The target is an acyl carrier protein from Hyellaceae, and the binder is an antibody Fv, numbered sequentially along each chain. Structures and outcomes alike are computed, not measured: each verdict on binding reflects how a predicted interface was rated.

Target: MVSETVGNIVSNCLDIEPEHVTPTANLANDLGMDSLSWQELLITLEERFAIQISDEIAGTLVTVQELIERVVLIIQAKNKQSLQLQL

Starting design: VH: QVQLQESGPGLVKPSETLSVTCTVSGGSIGFLLVDWGWIRQPPGKGLEWIGSIDGFGKTNYNPSLKSRVTISVDTSKNQFSLKLSSVTAADTAVYYCARIEVTRDRTRKGRGIYYFDHWGQGTLVTVSS VL: DIQMTQSPSTLSASVGDSVTITCRASQSISSYLAWYQQKPGKAPKLLIYKASTLQSGVPSRFSGSGSGTEFTLTISSLQPDDFATYYCQQDYSTPWTFGQGTKLEIK

The predicted pose of the binder on its target:
Amino acid sequence: MVSETVGNIVSNCLDIEPEHVTPTANLANDLGMDSLSWQELLITLEERFAIQISDEIAGTLVTVQELIERVVLIIQAKNKQSLQLQL
Amino acid sequence: QVQLQESGPGLVKPSETLSVTCTVSGGSIGFLLVDWGWIRQPPGKGLEWIGSIDGFGKTNYNPSLKSRVTISVDTSKNQFSLKLSSVTAADTAVYYCARIEVTRDRTRKGRGIYYFDHWGQGTLVTVSS
Amino acid sequence: DIQMTQSPSTLSASVGDSVTITCRASQSISSYLAWYQQKPGKAPKLLIYKASTLQSGVPSRFSGSGSGTEFTLTISSLQPDDFATYYCQQDYSTPWTFGQGTKLEIK
Repeated sequence: MVSETVGNIVSNCLDIEPEHVTPTANLANDLGMDSLSWQELLITLEERFAIQISDEIAGTLVTVQELIERVVLIIQAKNKQSLQLQL
Repeated sequence: QVQLQESGPGLVKPSETLSVTCTVSGGSIGFLLVDWGWIRQPPGKGLEWIGSIDGFGKTNYNPSLKSRVTISVDTSKNQFSLKLSSVTAADTAVYYCARIEVTRDRTRKGRGIYYFDHWGQGTLVTVSS
Repeated sequence: DIQMTQSPSTLSASVGDSVTITCRASQSISSYLAWYQQKPGKAPKLLIYKASTLQSGVPSRFSGSGSGTEFTLTISSLQPDDFATYYCQQDYSTPWTFGQGTKLEIK
């Protein structure tokens, strides 16, 4: 499940307990993300889901739920594009 | 277009605290893919990185200055500030604020690329009795 | 701390010449290096990042190369506007450190 996988990646990048990675958690204020761990997280998500997260989008994501929703949208757009190439 | 402007007193007495504020326009200080930094240059000399603050509020200070440096953000004014305590004549310099672009290094997991892509004009701060 | 050493300290050249400025790191920094130009009385201006990527708006006569511990900035076909001091800076690990500078004097 995308949400669970994203949550696990967040907890691993920050070395925190998975139960602290809640949808409303603020990446900075609640989870202690910094610039380097943010870059690591984004690259890990891109590799795990075979997606690209644009810098403009990445610069605006504040909560765990926003991150999950954006990842879901990007995966869905990729799957739609892949289906059209098969046709 | 992002623009940075330093402001603060041009003269500081020895042993007091140097304070400079950077006002950011044309962009949000809360943008998570940039950091904000302070660099100084003594007259006729080279550049020294003082420290930075990221969009997450995490600070990094040059160890040579760490015990005397505080960098803070005021998001409501779109500003970030430098305080340097217990100054001496050696702290006389032009103080620059700068935006630090943070770009993902897609070839190396866990690595960012950091460069100072926008600088303020600089403000001279003189430490003199 | 990673020490950055530039050579030469001062370089004299004529308009139309090609020049090379060298930057050496005290340990490997892969390609995490930037170059800046500074004119008298002004802030530094970014020229190149990640050793060889030209910043937008910078003339193509500027180029960078190198990896590991040795890096170069090359300026081909020098213009009068290229009179300045040049600094390298590593972004491999904090503290970010700059070279001592190379003053380019055009004759």

The heavy chain supplies the interface. In CDR-H1, heavy F31, L32 and L33 gather around target G59. In CDR-H2, heavy F56 lies against target L27, A28, M33, D34 and W38, while heavy D54 hydrogen-bonds to target S35. From CDR-H3, heavy R104 and R106 reach acidic target side chains. This design is the first reference.

## Trial 1

Heavy K109->R changes a lysine that only grazes target I43, T44 and E47. The modelled interaction gets much stronger, making this the reference. Arginine forms salt bridges with target E40 and E47, hydrogen-bonds to T44 and rests on I43. Its longer reach and broad guanidinium group probably suit this acidic helix.

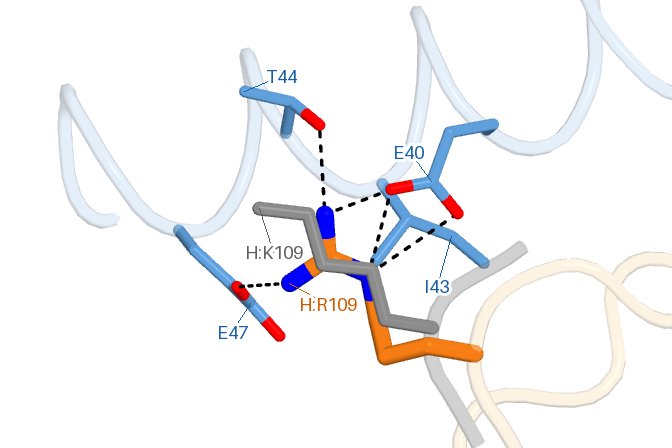
Heavy K109->R beside target E40, I43, T44 and E47, with the old side chain gray, the new orange and target residues blue. Throughout, dashed lines are the polar contacts of just the one model drawn; the text counts only contacts that most of the models share.

## Trial 2

Heavy F31->S, R104->H and R109->L come together. F31 covers target G59 and T60, R104 pairs with target E46 and D55, and R109 with E40 and E47. The variant is far inferior by the score and has no reliable pose. Losing both positive charges is a plausible cause, though the missing ring could also matter.

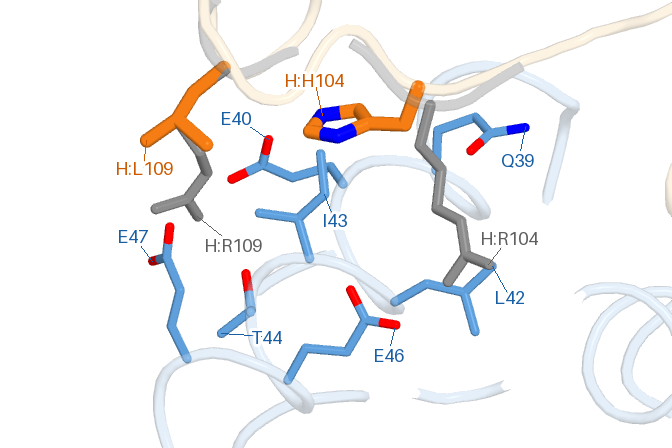
Heavy R104->H and R109->L, laid onto the earlier pose near target E40, E46 and E47.

## Trial 3

Heavy K58->R replaces the lysine salt-bridged to target D34. Although the charge is kept, the modelled interaction becomes much weaker. The placement is too uncertain to show why.

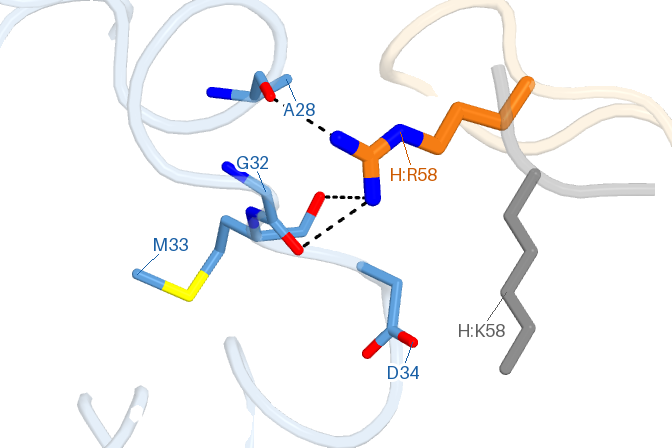
Heavy K58->R near target G32, M33 and D34.

## Trial 4

The mutations are heavy F31->E, F56->L and D105->N. F31 contacts target G59 and T60, F56 spans the patch from target L27 to W38, and D105 brushes target I43. By the score, the result is inferior. Glutamate hardly reaches G59, leucine touches only target A28, G32 and D34, and heavy L32 loses its backbone hydrogen bond to G59. Reduced aromatic coverage may be responsible.

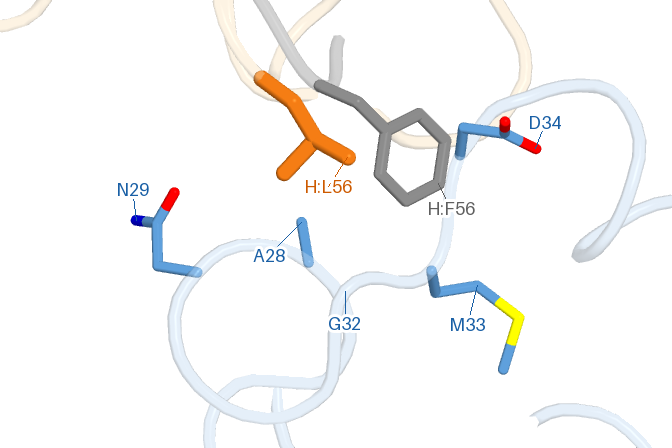
Heavy F56->L near target A28, G32 and D34, with the old binder laid onto the new pose.

## Trial 5

This trial combines heavy L33->F, V102->S and R104->S. L33 sits against target D55, A58 and G59, while V102 and R104 both contact target Q39. The modelled interaction weakens sharply, and no dependable pose emerges. The serines give up packing and R104's salt bridges, and phenylalanine may crowd its site.

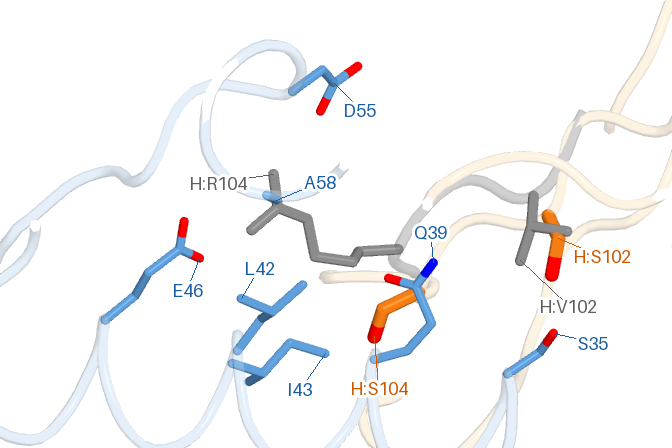
Heavy R104->S and V102->S, laid onto the earlier pose near target Q39, E46 and D55.

## Trial 6

Heavy L33->F, F56->L and R109->G alter the residues facing target A58, W38 and E40, respectively. The score marks this variant as far inferior, with its position unresolved. All three heavy CDRs change at once, so blame cannot be assigned.

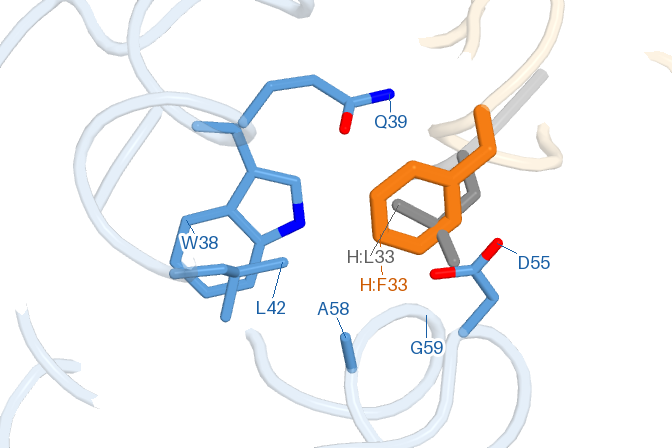
Heavy L33->F near target D55, A58 and G59.

## Trial 7

Heavy R104->K changes the partner of target E46 and D55. With it come heavy D105->Y and G112->Y, at residues that skim target I43 and L36. A much weaker modelled interaction follows, without a trustworthy pose. Lysine may not reproduce arginine's hydrogen bonding, or the tyrosines may distort the loop.

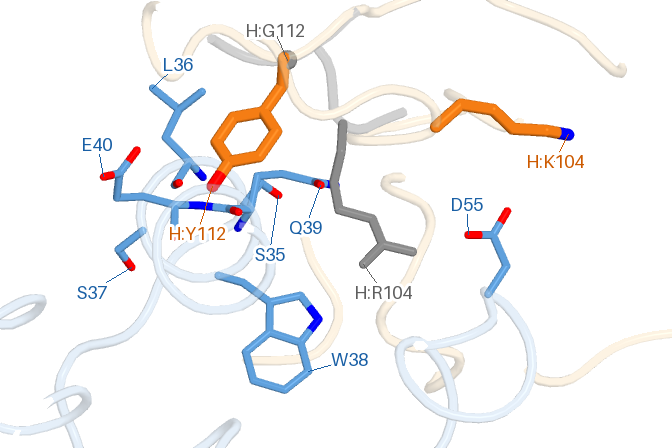
Heavy R104->K and G112->Y, laid onto the earlier pose near target L36, Q39 and D55.

## Trial 8

Heavy F56->L is joined by V102->M and Y114->R. F56 covers target L27 and W38 among others, V102 meets target Q39, and Y114 lightly touches target L36. The combination is far inferior by the score. Methionine adds contact with target S35 and L36 and arginine stays marginal, but leucine holds only G32 and D34. Heavy L32 again loses its backbone bond to target G59, suggesting that the ring helps seat CDR-H1.

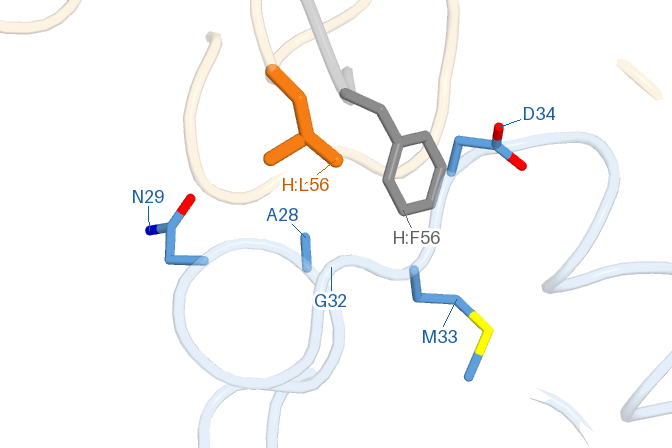
Heavy F56->L near target G32, M33 and D34, with the old binder laid onto the new pose.

## Trial 9

The mutations are heavy G55->A, K58->R and Y114->R. G55 and Y114 sit at the fringes of target A28 and L36, and K58 pairs with target D34. The modelled interaction gets stronger, and all three enter the reference. R58 trades the salt bridge for a hydrogen bond to the target M33 backbone, R114 bonds to target S35 as heavy D35 lets go of it, and A55 stays peripheral. These new bonds may explain the gain. Since K58->R alone fared badly, its effect apparently depends on the accompanying changes.

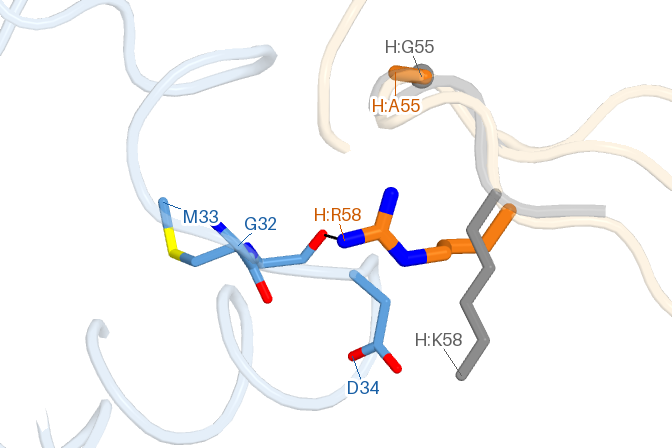
Heavy K58->R and G55->A near target G32, M33 and D34.

## Trial 10

Heavy R111->Q neutralizes a residue in faint contact with target L36. The modelled interaction is much weaker. Glutamine grazes target L36 and Q39, and heavy V102 loses its backbone hydrogen bond to Q39, so a shift in CDR-H3 may be involved.

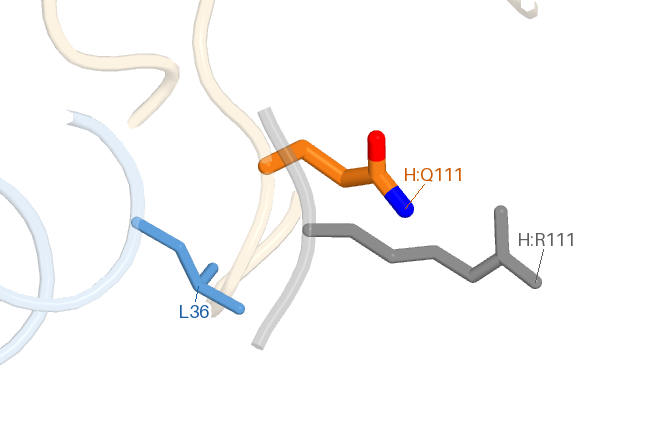
Heavy R111->Q near target L36.

## Trial 11

Heavy I29->V, G30->S and R108->E lie at the periphery, where only G30 touches the target, lightly at G59. The variant is superior by the score and becomes the reference. The new residues add no contacts. Heavy R104 loses its bonds to target E46 and the I53 backbone, and heavy R109 its bond to target T44. The contacts do not explain the gain.

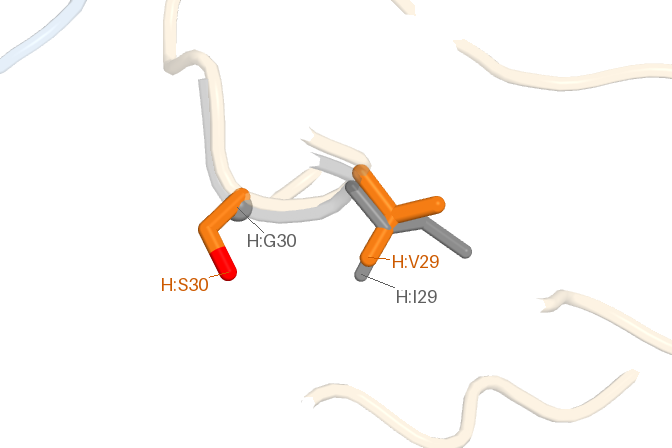
Heavy G30->S and I29->V, with no target residue close enough to draw.

## Trial 12

Heavy F56->H changes only the ring lying on target L27, A28, M33, D34, S35 and W38. Here the modelled interaction gets far weaker. Histidine hydrogen-bonds to the target A28 and M33 backbones but leaves L27 and W38, and heavy L32 comes off target G59. Polar bonds seem a poor substitute for a large nonpolar ring at this spot.

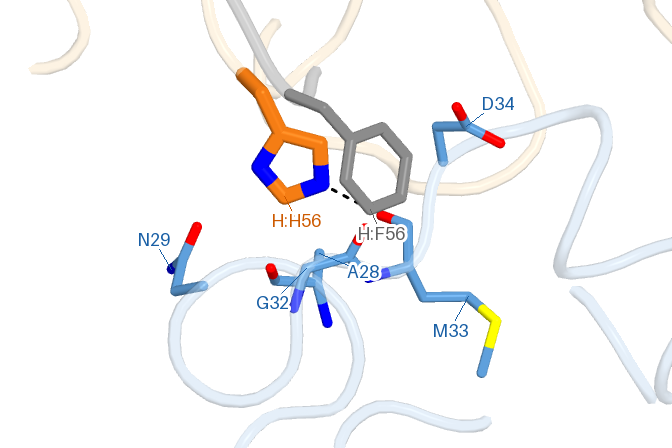
Heavy F56->H near target A28, M33 and D34, with the old binder laid onto the new pose.

## Trial 13

Heavy R111->Q is tried on the updated reference, where R111 still just brushes target L36. The modelled interaction is essentially unchanged, and the reference stays. Glutamine keeps that light contact, and this time heavy V102 keeps its bond to target Q39. The earlier penalty therefore seems to depend on the surrounding sequence.

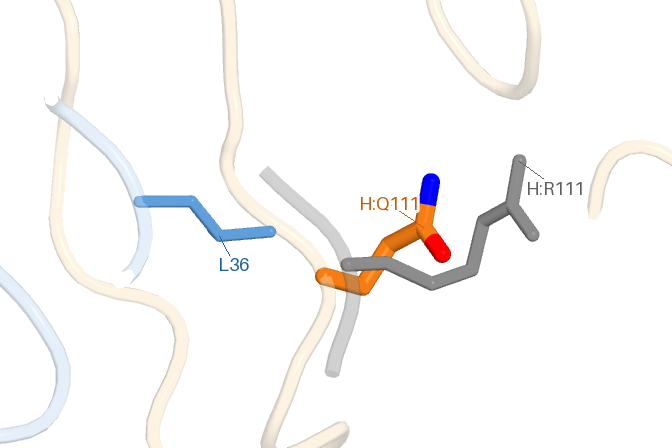
Heavy R111->Q beside target L36.

## Trial 14

Heavy F31->V, L32->F and F56->V rearrange the nonpolar cluster. F31 and L32 share target G59, while L32 and F56 share target L27 and W38. The outcome is far inferior by the score, with no settled pose. A ring at heavy 32 apparently cannot make up for those removed.

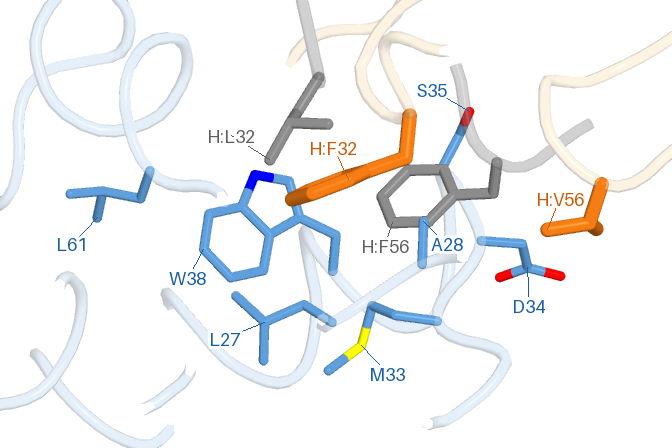
Heavy L32->F and F56->V near target L27, M33 and W38.

## Trial 15

Heavy L32->N and F56->V change two residues that contact target L27 and W38, while heavy R114->L changes one touching target S35 and L36. The modelled interaction ends up much weaker. Asparagine bonds to the backbones of target A58, G59 and L61, but valine retains only A28, leucine makes no lasting contact, and heavy D54 loses its backbone bond to target S35. The lost packing and S35 bonds probably outweigh the additions.

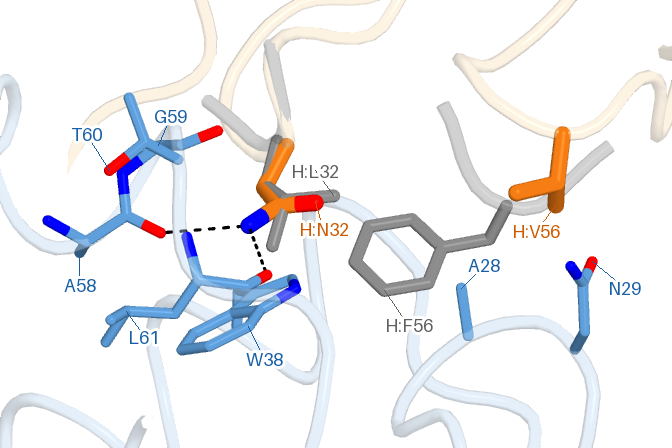
Heavy L32->N and F56->V near target A28, W38, G59 and L61.

## Trial 16

Heavy L33->G removes the side chain resting on target D55, A58 and G59. This alone makes the design far inferior by the score and leaves its pose uncertain. Glycine likely opens a gap and loosens CDR-H1.

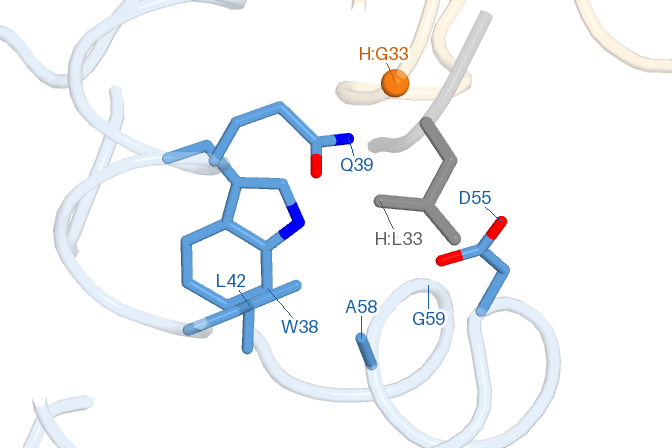
Heavy L33->G near target D55, A58 and G59.

## Trial 17

The mutations are heavy F31->W, R104->S and R114->I. F31 covers target G59 and T60, R104 now pairs with target E40, and R114 bonds to target S35. The modelled interaction gets far weaker, and no credible pose is found. Losing two arginines against an acidic target may explain it, as may the bulkier ring.

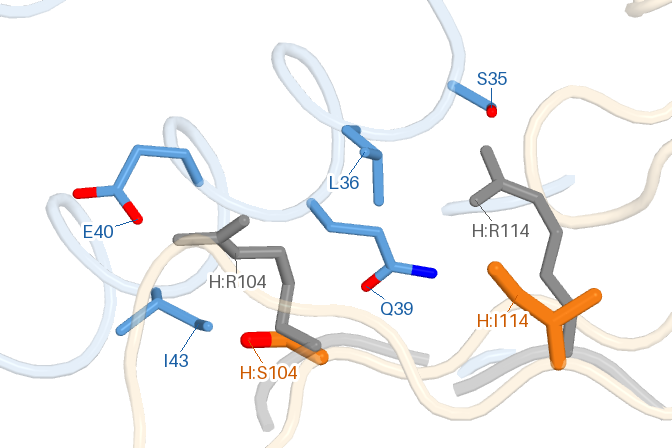
Heavy R104->S and R114->I, laid onto the earlier pose near target S35, L36 and E40.

## What the predictions favor

The best design comes from trial 11 and carries heavy I29->V, G30->S, G55->A, K58->R, R108->E, K109->R and Y114->R. Its interface is predicted with confidence, and its modelled interaction is much stronger than the starting design's.

Final design: VH: QVQLQESGPGLVKPSETLSVTCTVSGGSVSFLLVDWGWIRQPPGKGLEWIGSIDAFGRTNYNPSLKSRVTISVDTSKNQFSLKLSSVTAADTAVYYCARIEVTRDRTERGRGIRYFDHWGQGTLVTVSS VL: DIQMTQSPSTLSASVGDSVTITCRASQSISSYLAWYQQKPGKAPKLLIYKASTLQSGVPSRFSGSGSGTEFTLTISSLQPDDFATYYCQQDYSTPWTFGQGTKLEIK

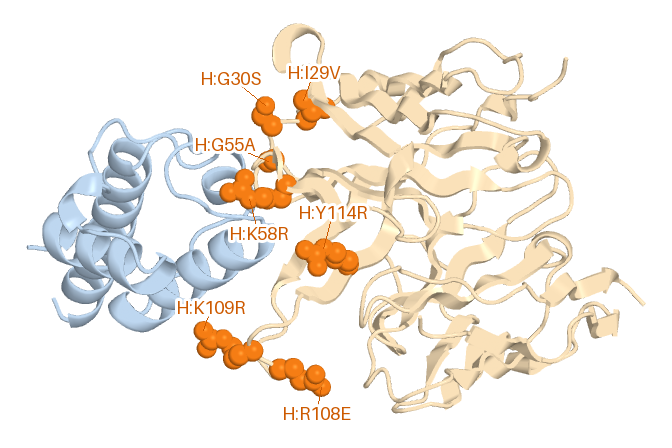
The final complex, with the target pale blue, the binder pale orange and side chains that differ from the start as orange spheres.

The predictions favor nonpolar coverage of target L27, W38, A58 and G59. Single mutations support phenylalanine at heavy 56 and leucine at heavy 33. Heavy F31 and L32 complete the cluster, though they were only changed in combinations.

Along the acidic target helix, the predictions favor arginine. Heavy R104 and R109 pair with target E40 and heavy R106 with E46, with the clearest evidence at heavy 109. Around target M33 to S35, the favored design uses hydrogen-bonding side chains at heavy D35, D54, R58 and R114.

The predictions argue against a smaller or more polar residue at heavy 56, stripping the side chain from heavy 33, and combinations that remove heavy R104 or R109. Extra hydrogen bonds do not appear to repay lost packing, and mutations at heavy 58 and 111 need judging in the sequence that will carry them.